# Mutational analysis of a minibinder against Spc25

The target is the kinetochore protein Spc25 from the montium subgroup.

Target sequence: MTQKDINVVLLNYHNRLQRMYDKQNSMELRERRLTKEVSKIQDNFMAIKEACMEQQRDCKVQKVLRQRRHEMEERVAFEKLLAEELEDTRQRNLSMSEQLKQQRSQKRQISNELMDCIHTLKETTGIYLKQEALPARVQGVVARTGTNCDQWIPFDLGATDTEGFESLFQTLQNANVDVEKWRQLVSLAADFSTTESRSSTTPRKDDAKCIPIIEIDLTSPPNQV

Starting binder sequence: MDKIELVKMMIIIIVFLLIYLEYLYANGLISEEEYNKYAKILEERLKKLEKELIEEIEKEKKS

Co-folded model of the target and the binder:
Amino acid sequence: MTQKDINVVLLNYHNRLQRMYDKQNSMELRERRLTKEVSKIQDNFMAIKEACMEQQRDCKVQKVLRQRRHEMEERVAFEKLLAEELEDTRQRNLSMSEQLKQQRSQKRQISNELMDCIHTLKETTGIYLKQEALPARVQGVVARTGTNCDQWIPFDLGATDTEGFESLFQTLQNANVDVEKWRQLVSLAADFSTTESRSSTTPRKDDAKCIPIIEIDLTSPPNQV
Amino acid sequence: MDKIELVKMMIIIIVFLLIYLEYLYANGLISEEEYNKYAKILEERLKKLEKELIEEIEKEKKS
Repeated sequence: MTQKDINVVLLNYHNRLQRMYDKQNSMELRERRLTKEVSKIQDNFMAIKEACMEQQRDCKVQKVLRQRRHEMEERVAFEKLLAEELEDTRQRNLSMSEQLKQQRSQKRQISNELMDCIHTLKETTGIYLKQEALPARVQGVVARTGTNCDQWIPFDLGATDTEGFESLFQTLQNANVDVEKWRQLVSLAADFSTTESRSSTTPRKDDAKCIPIIEIDLTSPPNQV
Repeated sequence: MDKIELVKMMIIIIVFLLIYLEYLYANGLISEEEYNKYAKILEERLKKLEKELIEEIEKEKKS
């Protein structure tokens, strides 16, 4: 082997080695670029993921807050409705209580006037009406003054037996009739008529004060639908 | 006692008073002027009681 042959081999070896270094450097640069790009992509992916999770969290909170506000508004509206119904019920109860009080007063007044008429009829004619038999039967006794003793003549008449009523008065003695007390009885009937004018002659007088009475449905059925 | 029964009792009493009024006039115990005056008062009361009775019956039917 000559020195020239050794030099050619060394040159070929150096050239091959240089191509290997160039290829290796190229591959290292490519690997660093790819590693850097992958790292950038990973960083971008993580940043996007964190932003999405933050946005999703804020959206859920806003949905919950909107739902709670809506629920609160519905509750407030429902409480208003209940308060109105309670007030309406209270007003109906007050009107019903006033109607009942008025009805009891009217019944007491009629009862007192009835008792006054029965008492006065007894005093003017001697006719004792049995109130317990009314209105089904007109029962009682007529007290007459006889020559030696009082007479008590029983009667029992139908409520519509006006001929029986006429016959009853025919049994009266003129001396037993007290015309002045009869005038008092008719004056009582006139006061009776005056008492009734409040309801009949003044067309309800409800227009200012008693308006809610007409709207009070005492039957208040739950099935009005 | 309910109101319908009380009104019925009052109607009967008013009819009794009207017949008594006729008896008084027939026996010369009151004048024709007094008869006409009091007959008008009692008849007006009777009409009101009859109306009230009808109204109470209809009110009971509705309830």

All structures and binding outcomes described here are computed, and none has been measured.

## 1. Y20F

In the Y20F variant, predicted recognition of the target is about equal to that of the starting design, which remains the current lead. Y20, in the binder's first helix, rests against target L121, T125, F169, V177 and W182. Phenylalanine keeps all but L121 in a shifted pose, suggesting that the hydroxyl contributes little here.

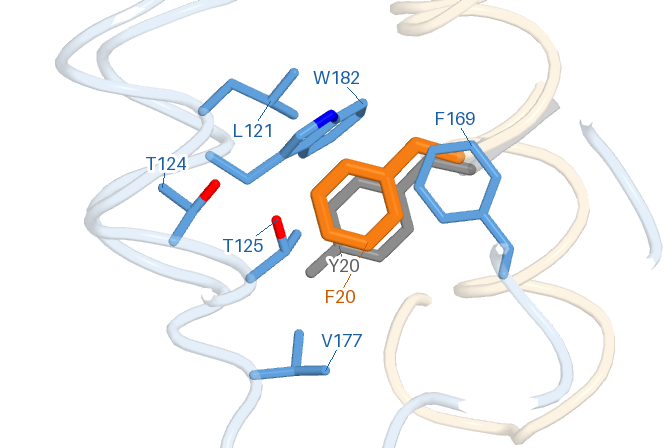
Y20F, with the old side chain in gray, the new one in orange and target residues, including L121, F169 and W182, in blue. In every panel, a dashed line is a polar contact in that particular model; the text follows the consensus of the predictions, so the two can differ.

## 2. I12Y

The I12Y variant's predicted affinity decreases. Binder I12 lies against L134 and P135 in a target loop, whereas the variant cannot be placed reliably on the target. The larger tyrosine may not fit against this loop, and isoleucine is retained.

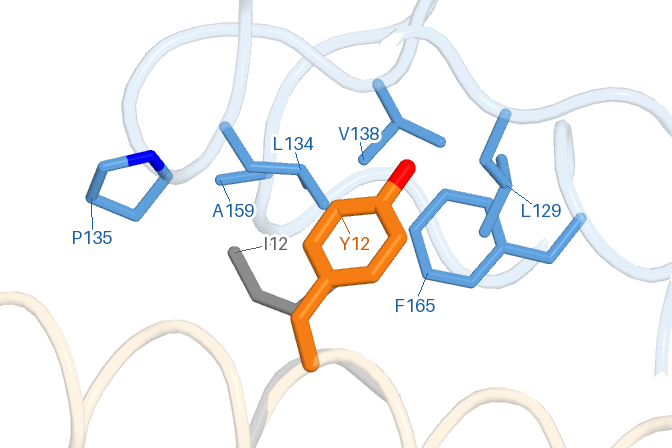
I12Y laid onto the earlier pose, near target L134, P135 and V138.

## 3. M10L/I13P/I41L

The predicted consequence of M10L/I13P/I41L is strengthened binding, and this variant becomes the current lead. Binder M10 touches target L114 and F192; in the shifted pose, leucine instead meets I110, E113, L114 and C117 along one target helix. Binder P13 keeps the isoleucine's contacts with target L114 and C117, and binder L41 still touches target A190.

Elsewhere, binder Y20 gains a hydrogen bond to the backbone of target T124. Leucine may fit more closely, and proline may bend the first helix favorably, but no single mutation can be credited.

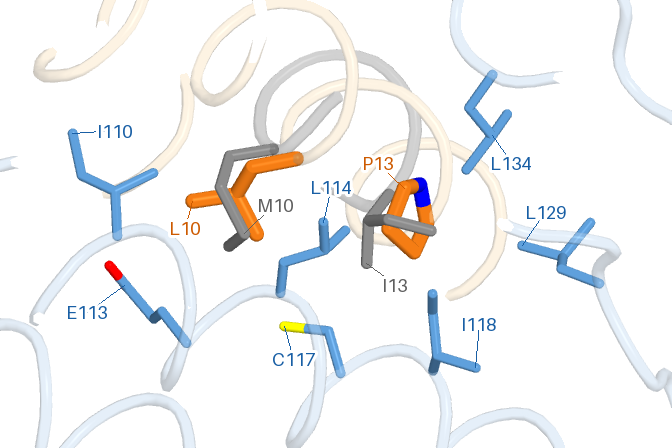
M10L and I13P near target I110, E113, L114 and C117.

## 4. I4V

Introduced into the current lead, I4V gives a predicted affinity that is essentially conserved, and it is not carried forward. Binder I4 touches target V9, L10 and Y13, while the shorter valine finds no consistent partner as the pose shifts. These contacts near the target's N-terminus appear dispensable.

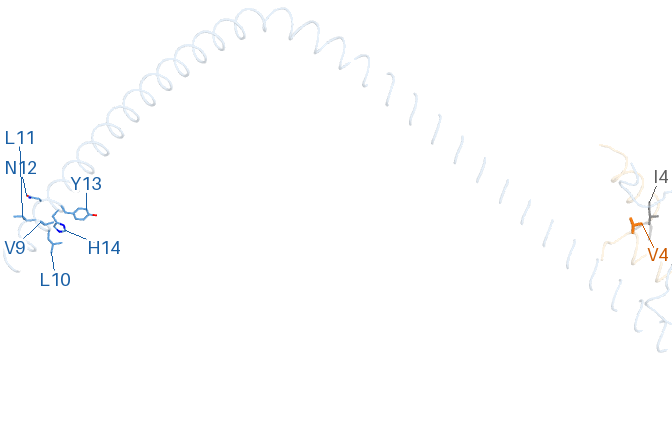
I4V with target V9, L10 and Y13.

## 5. R45M

In the R45M variant, predicted recognition is far poorer than in the current lead. R45, in the binder's second helix, forms a salt bridge with target E113. Methionine only grazes target C117, and the pose changes. A long but uncharged side chain cannot replace the ion pair, which plausibly explains the loss.

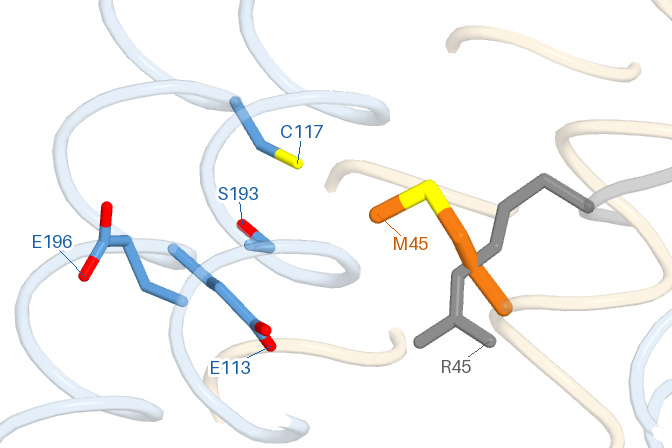
R45M with target E113 and C117.

## 6. I19Y/E52N

The I19Y/E52N variant's predicted affinity increases, and both mutations enter the current lead. Binder I19 reaches only target F169, whereas tyrosine spans F165, E166 and F169. Binder V15 and Y23 also gain contacts with target F165 and V177, respectively. Binder position 52 has no stable partner before or after. The broader aromatic surface is the likelier explanation, although neither mutation is tested alone.

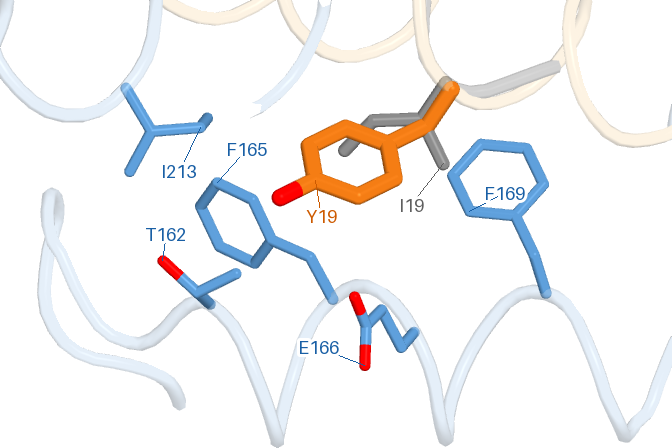
I19Y near target F165, E166 and F169, with the old binder laid onto the new pose.

## 7. L24R/Y38Q

L24R/Y38Q results in greatly weakened predicted binding. Binder L24 and Y38 both lean on target W182, and Y38 also meets target V186. Arginine still touches W182, while glutamine hydrogen-bonds to it and keeps V186. However, the binder moves, and its P13, V15 and L17 lose contacts with target L114, F165 and L121, respectively. Polar groups seem to be poor substitutes for hydrophobic cover around this tryptophan, though either mutation could be responsible.

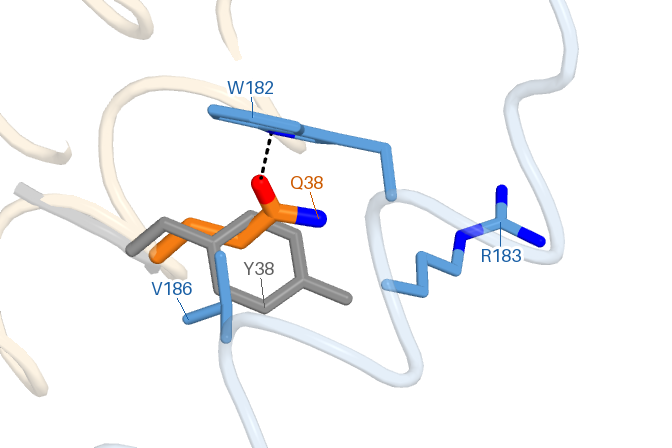
Y38Q near target W182, R183 and V186, with the old binder laid onto the new pose.

## 8. K8M/E43M

Introduced together, K8M/E43M give a predicted affinity that is compromised. Binder position 8 touches target P135 as either lysine or methionine, and position 43 makes no lasting contact in either form. These local contacts do not explain the decline. The pose does shift, separating binder Y19 from target E166 and changing the partners of binder Y23.

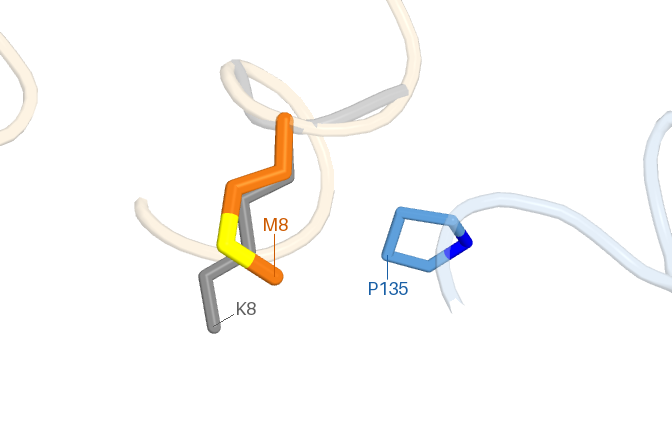
K8M beside target P135, with the old binder laid onto the new pose.

## 9. K3N/K40Q/I57W

In the K3N/K40Q/I57W variant, modelled recognition is poorer than in the current lead. Binder K3 hydrogen-bonds to target Q106 and lies along K107 and I110; the shorter asparagine keeps only K107. Binder position 40 remains without a steady partner, while W57 adds a contact with target V9. Lost reach at position 3 is a plausible cause, but it is not isolated.

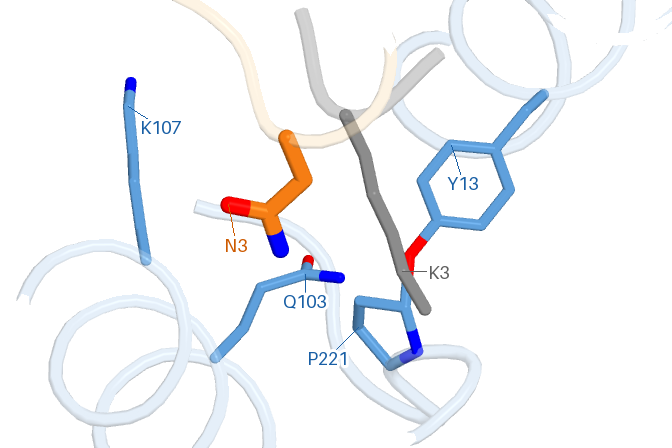
K3N near target Q103 and K107, with the old binder laid onto the new pose.

## 10. K3R/V15T/F16D

The K3R/V15T/F16D variant's predicted affinity decreases sharply, and no reliable bound arrangement emerges. In the current lead, K3 bonds to target Q106, V15 touches target F165, and F16 occupies a pocket lined by target L121, I127, V138, F165, L168 and F169. Burying a charged aspartate among these nonpolar residues is probably costly, although the other mutations may contribute.

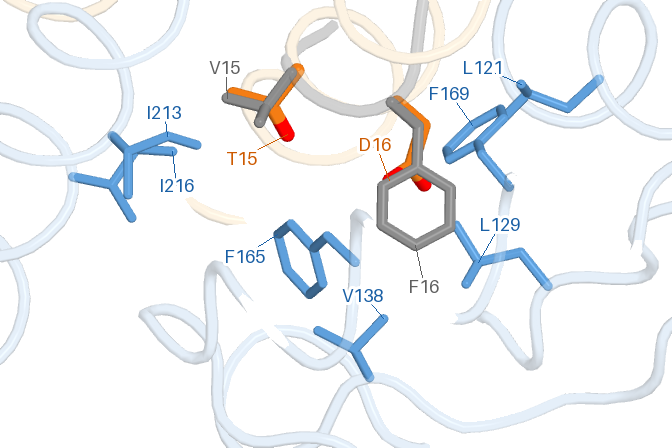
F16D and V15T laid onto the earlier pose, near target L121, V138, F165 and F169.

## 11. K3E/Y20I/L29Y

The computed consequence of K3E/Y20I/L29Y is much weaker binding. At binder position 3, glutamate gives up target Q106 and K107, keeps I110 and hydrogen-bonds to target Y13. At position 20, isoleucine retains target T125, F169 and W182 but loses L172, V177 and the backbone hydrogen bond to T124. Binder position 29 still touches target V179.

The pose shifts, and binder I12, P13 and L17 lose some packing. Charge reversal at position 3 or a β-branched residue at helical position 20 could contribute, but their effects cannot be separated.

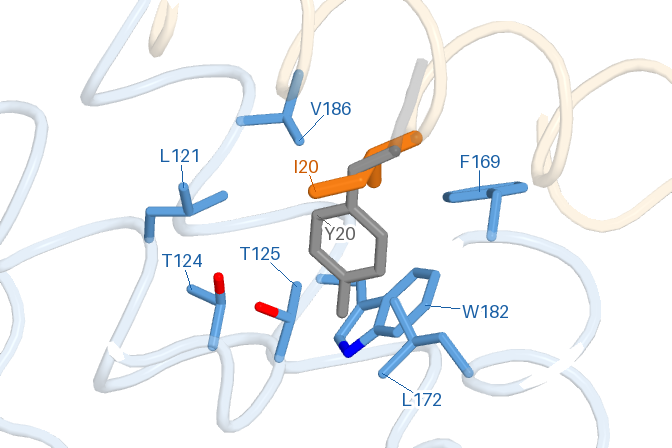
Y20I with target T124, T125, F169 and W182.

## 12. Y20L

Introduced alone, Y20L gives a predicted affinity that is improved, making this variant the current lead. Leucine keeps target T125, F169 and W182 while giving up L172, V177 and the hydrogen bond to T124. Binder I30 gains contact with target W182, and binder Y38 with target A190.

A smaller, helix-favoring side chain may let these neighbors settle against the target. Isoleucine touches the same target residues in variant 11, so that variant's decline may reflect side-chain shape or its accompanying mutations.

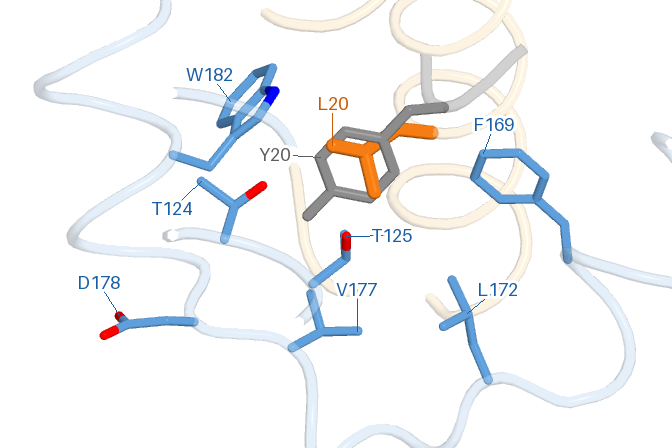
Y20L with target T124, T125, F169 and W182.

## 13. L17N/L29K/R45K

In the L17N/L29K/R45K variant, predicted recognition is poorer than in the current lead. Binder L17 sits against target C117, T120 and L121; in a shifted pose, asparagine instead hydrogen-bonds to target W182 and touches L185 and V186. Binder K29 keeps target V179 and adds N174. Binder K45 bonds to the backbone of target A190, losing arginine's salt bridge to E113 and its contact with F192. The new polar contacts apparently fail to offset the lost packing and ion pair, though each mutation's share is unknown.

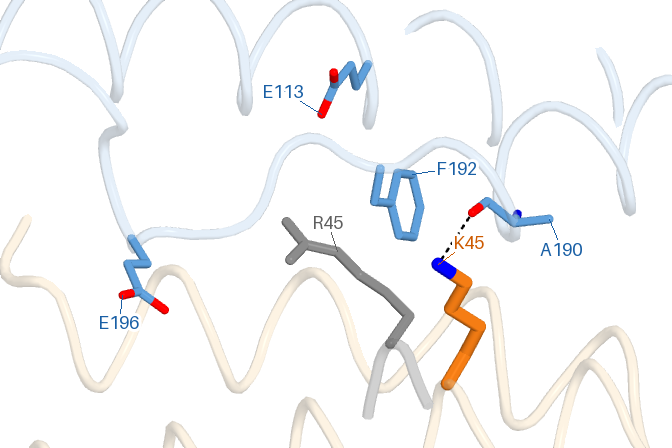
R45K with target E113, A190 and F192.

## 14. L10P

The L10P variant's predicted affinity falls steeply. Binder L10 contacts target I110, E113 and L114, whereas proline keeps only I110. The binder also shifts, losing the backbone hydrogen bond from its M1 to target K107. Proline offers less packing surface and lacks an amide hydrogen, so a second one a turn away from binder P13 may distort the helix.

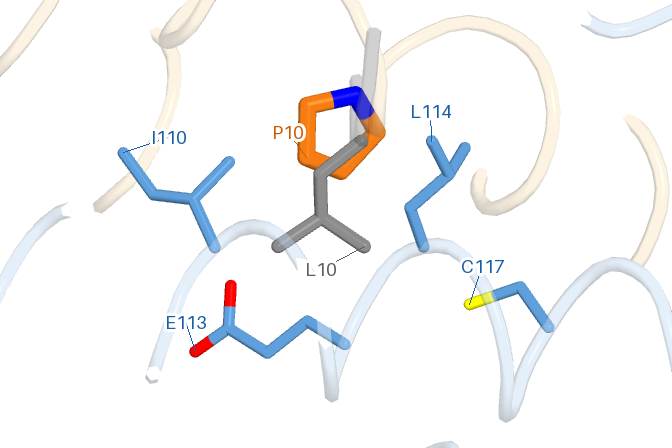
L10P with target I110, E113 and L114.

## 15. F16D

F16D results in greatly weakened predicted binding. Binder F16 nestles among target L121, I127, L129, V138, F165, L168 and F169, while the aspartate variant has no dependable placement. This mutation is therefore damaging even without the others in variant 10, probably because it replaces a pocket-filling ring with a small, charged group.

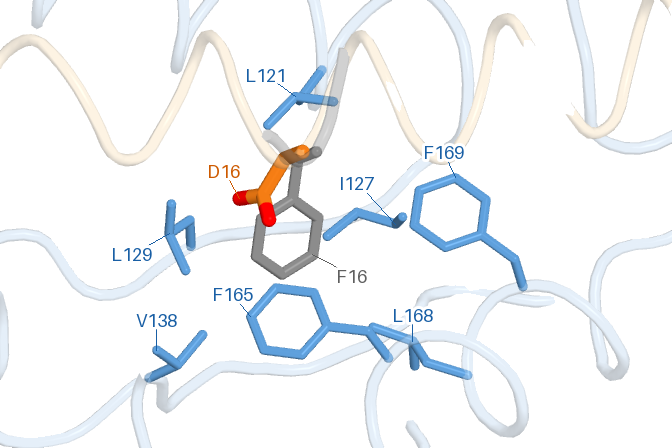
F16D laid onto the earlier pose, among target L121, I127, L129, V138, F165, L168 and F169.

## The resulting design and the preferences of Spc25

The best design is variant 12, which carries M10L/I13P/I19Y/Y20L/I41L/E52N. Its predicted binding is far better than that of the starting design, and its interface is modelled with confidence.

Final binder sequence: MDKIELVKMLIIPIVFLLYLLEYLYANGLISEEEYNKYAKLLEERLKKLEKNLIEEIEKEKKS

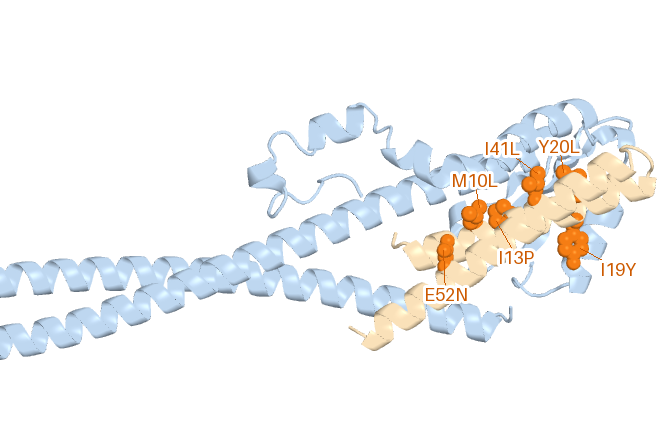
The final complex, with the target in pale blue, the binder in pale orange and side chains that differ from the start as orange spheres.

The predictions favor a largely hydrophobic face on the binder's first helix, centered on F16 in the target's nonpolar pocket. Along that face, they favor isoleucine over tyrosine at position 12 and leucine over tyrosine at position 20. Leucine at position 10, proline at 13, leucine at 17 and tyrosine at 19 also appear suitable, as do binder L24 and Y38 around target W182, although most of this evidence comes from combined mutations.

Among the polar contacts, the predictions favor binder R45 paired with target E113 and, less certainly, binder K3 reaching target Q106. They argue against aspartate at position 16, proline at position 10, loss of the salt bridge at position 45 and polar replacement of the binder's L24 and Y38 together.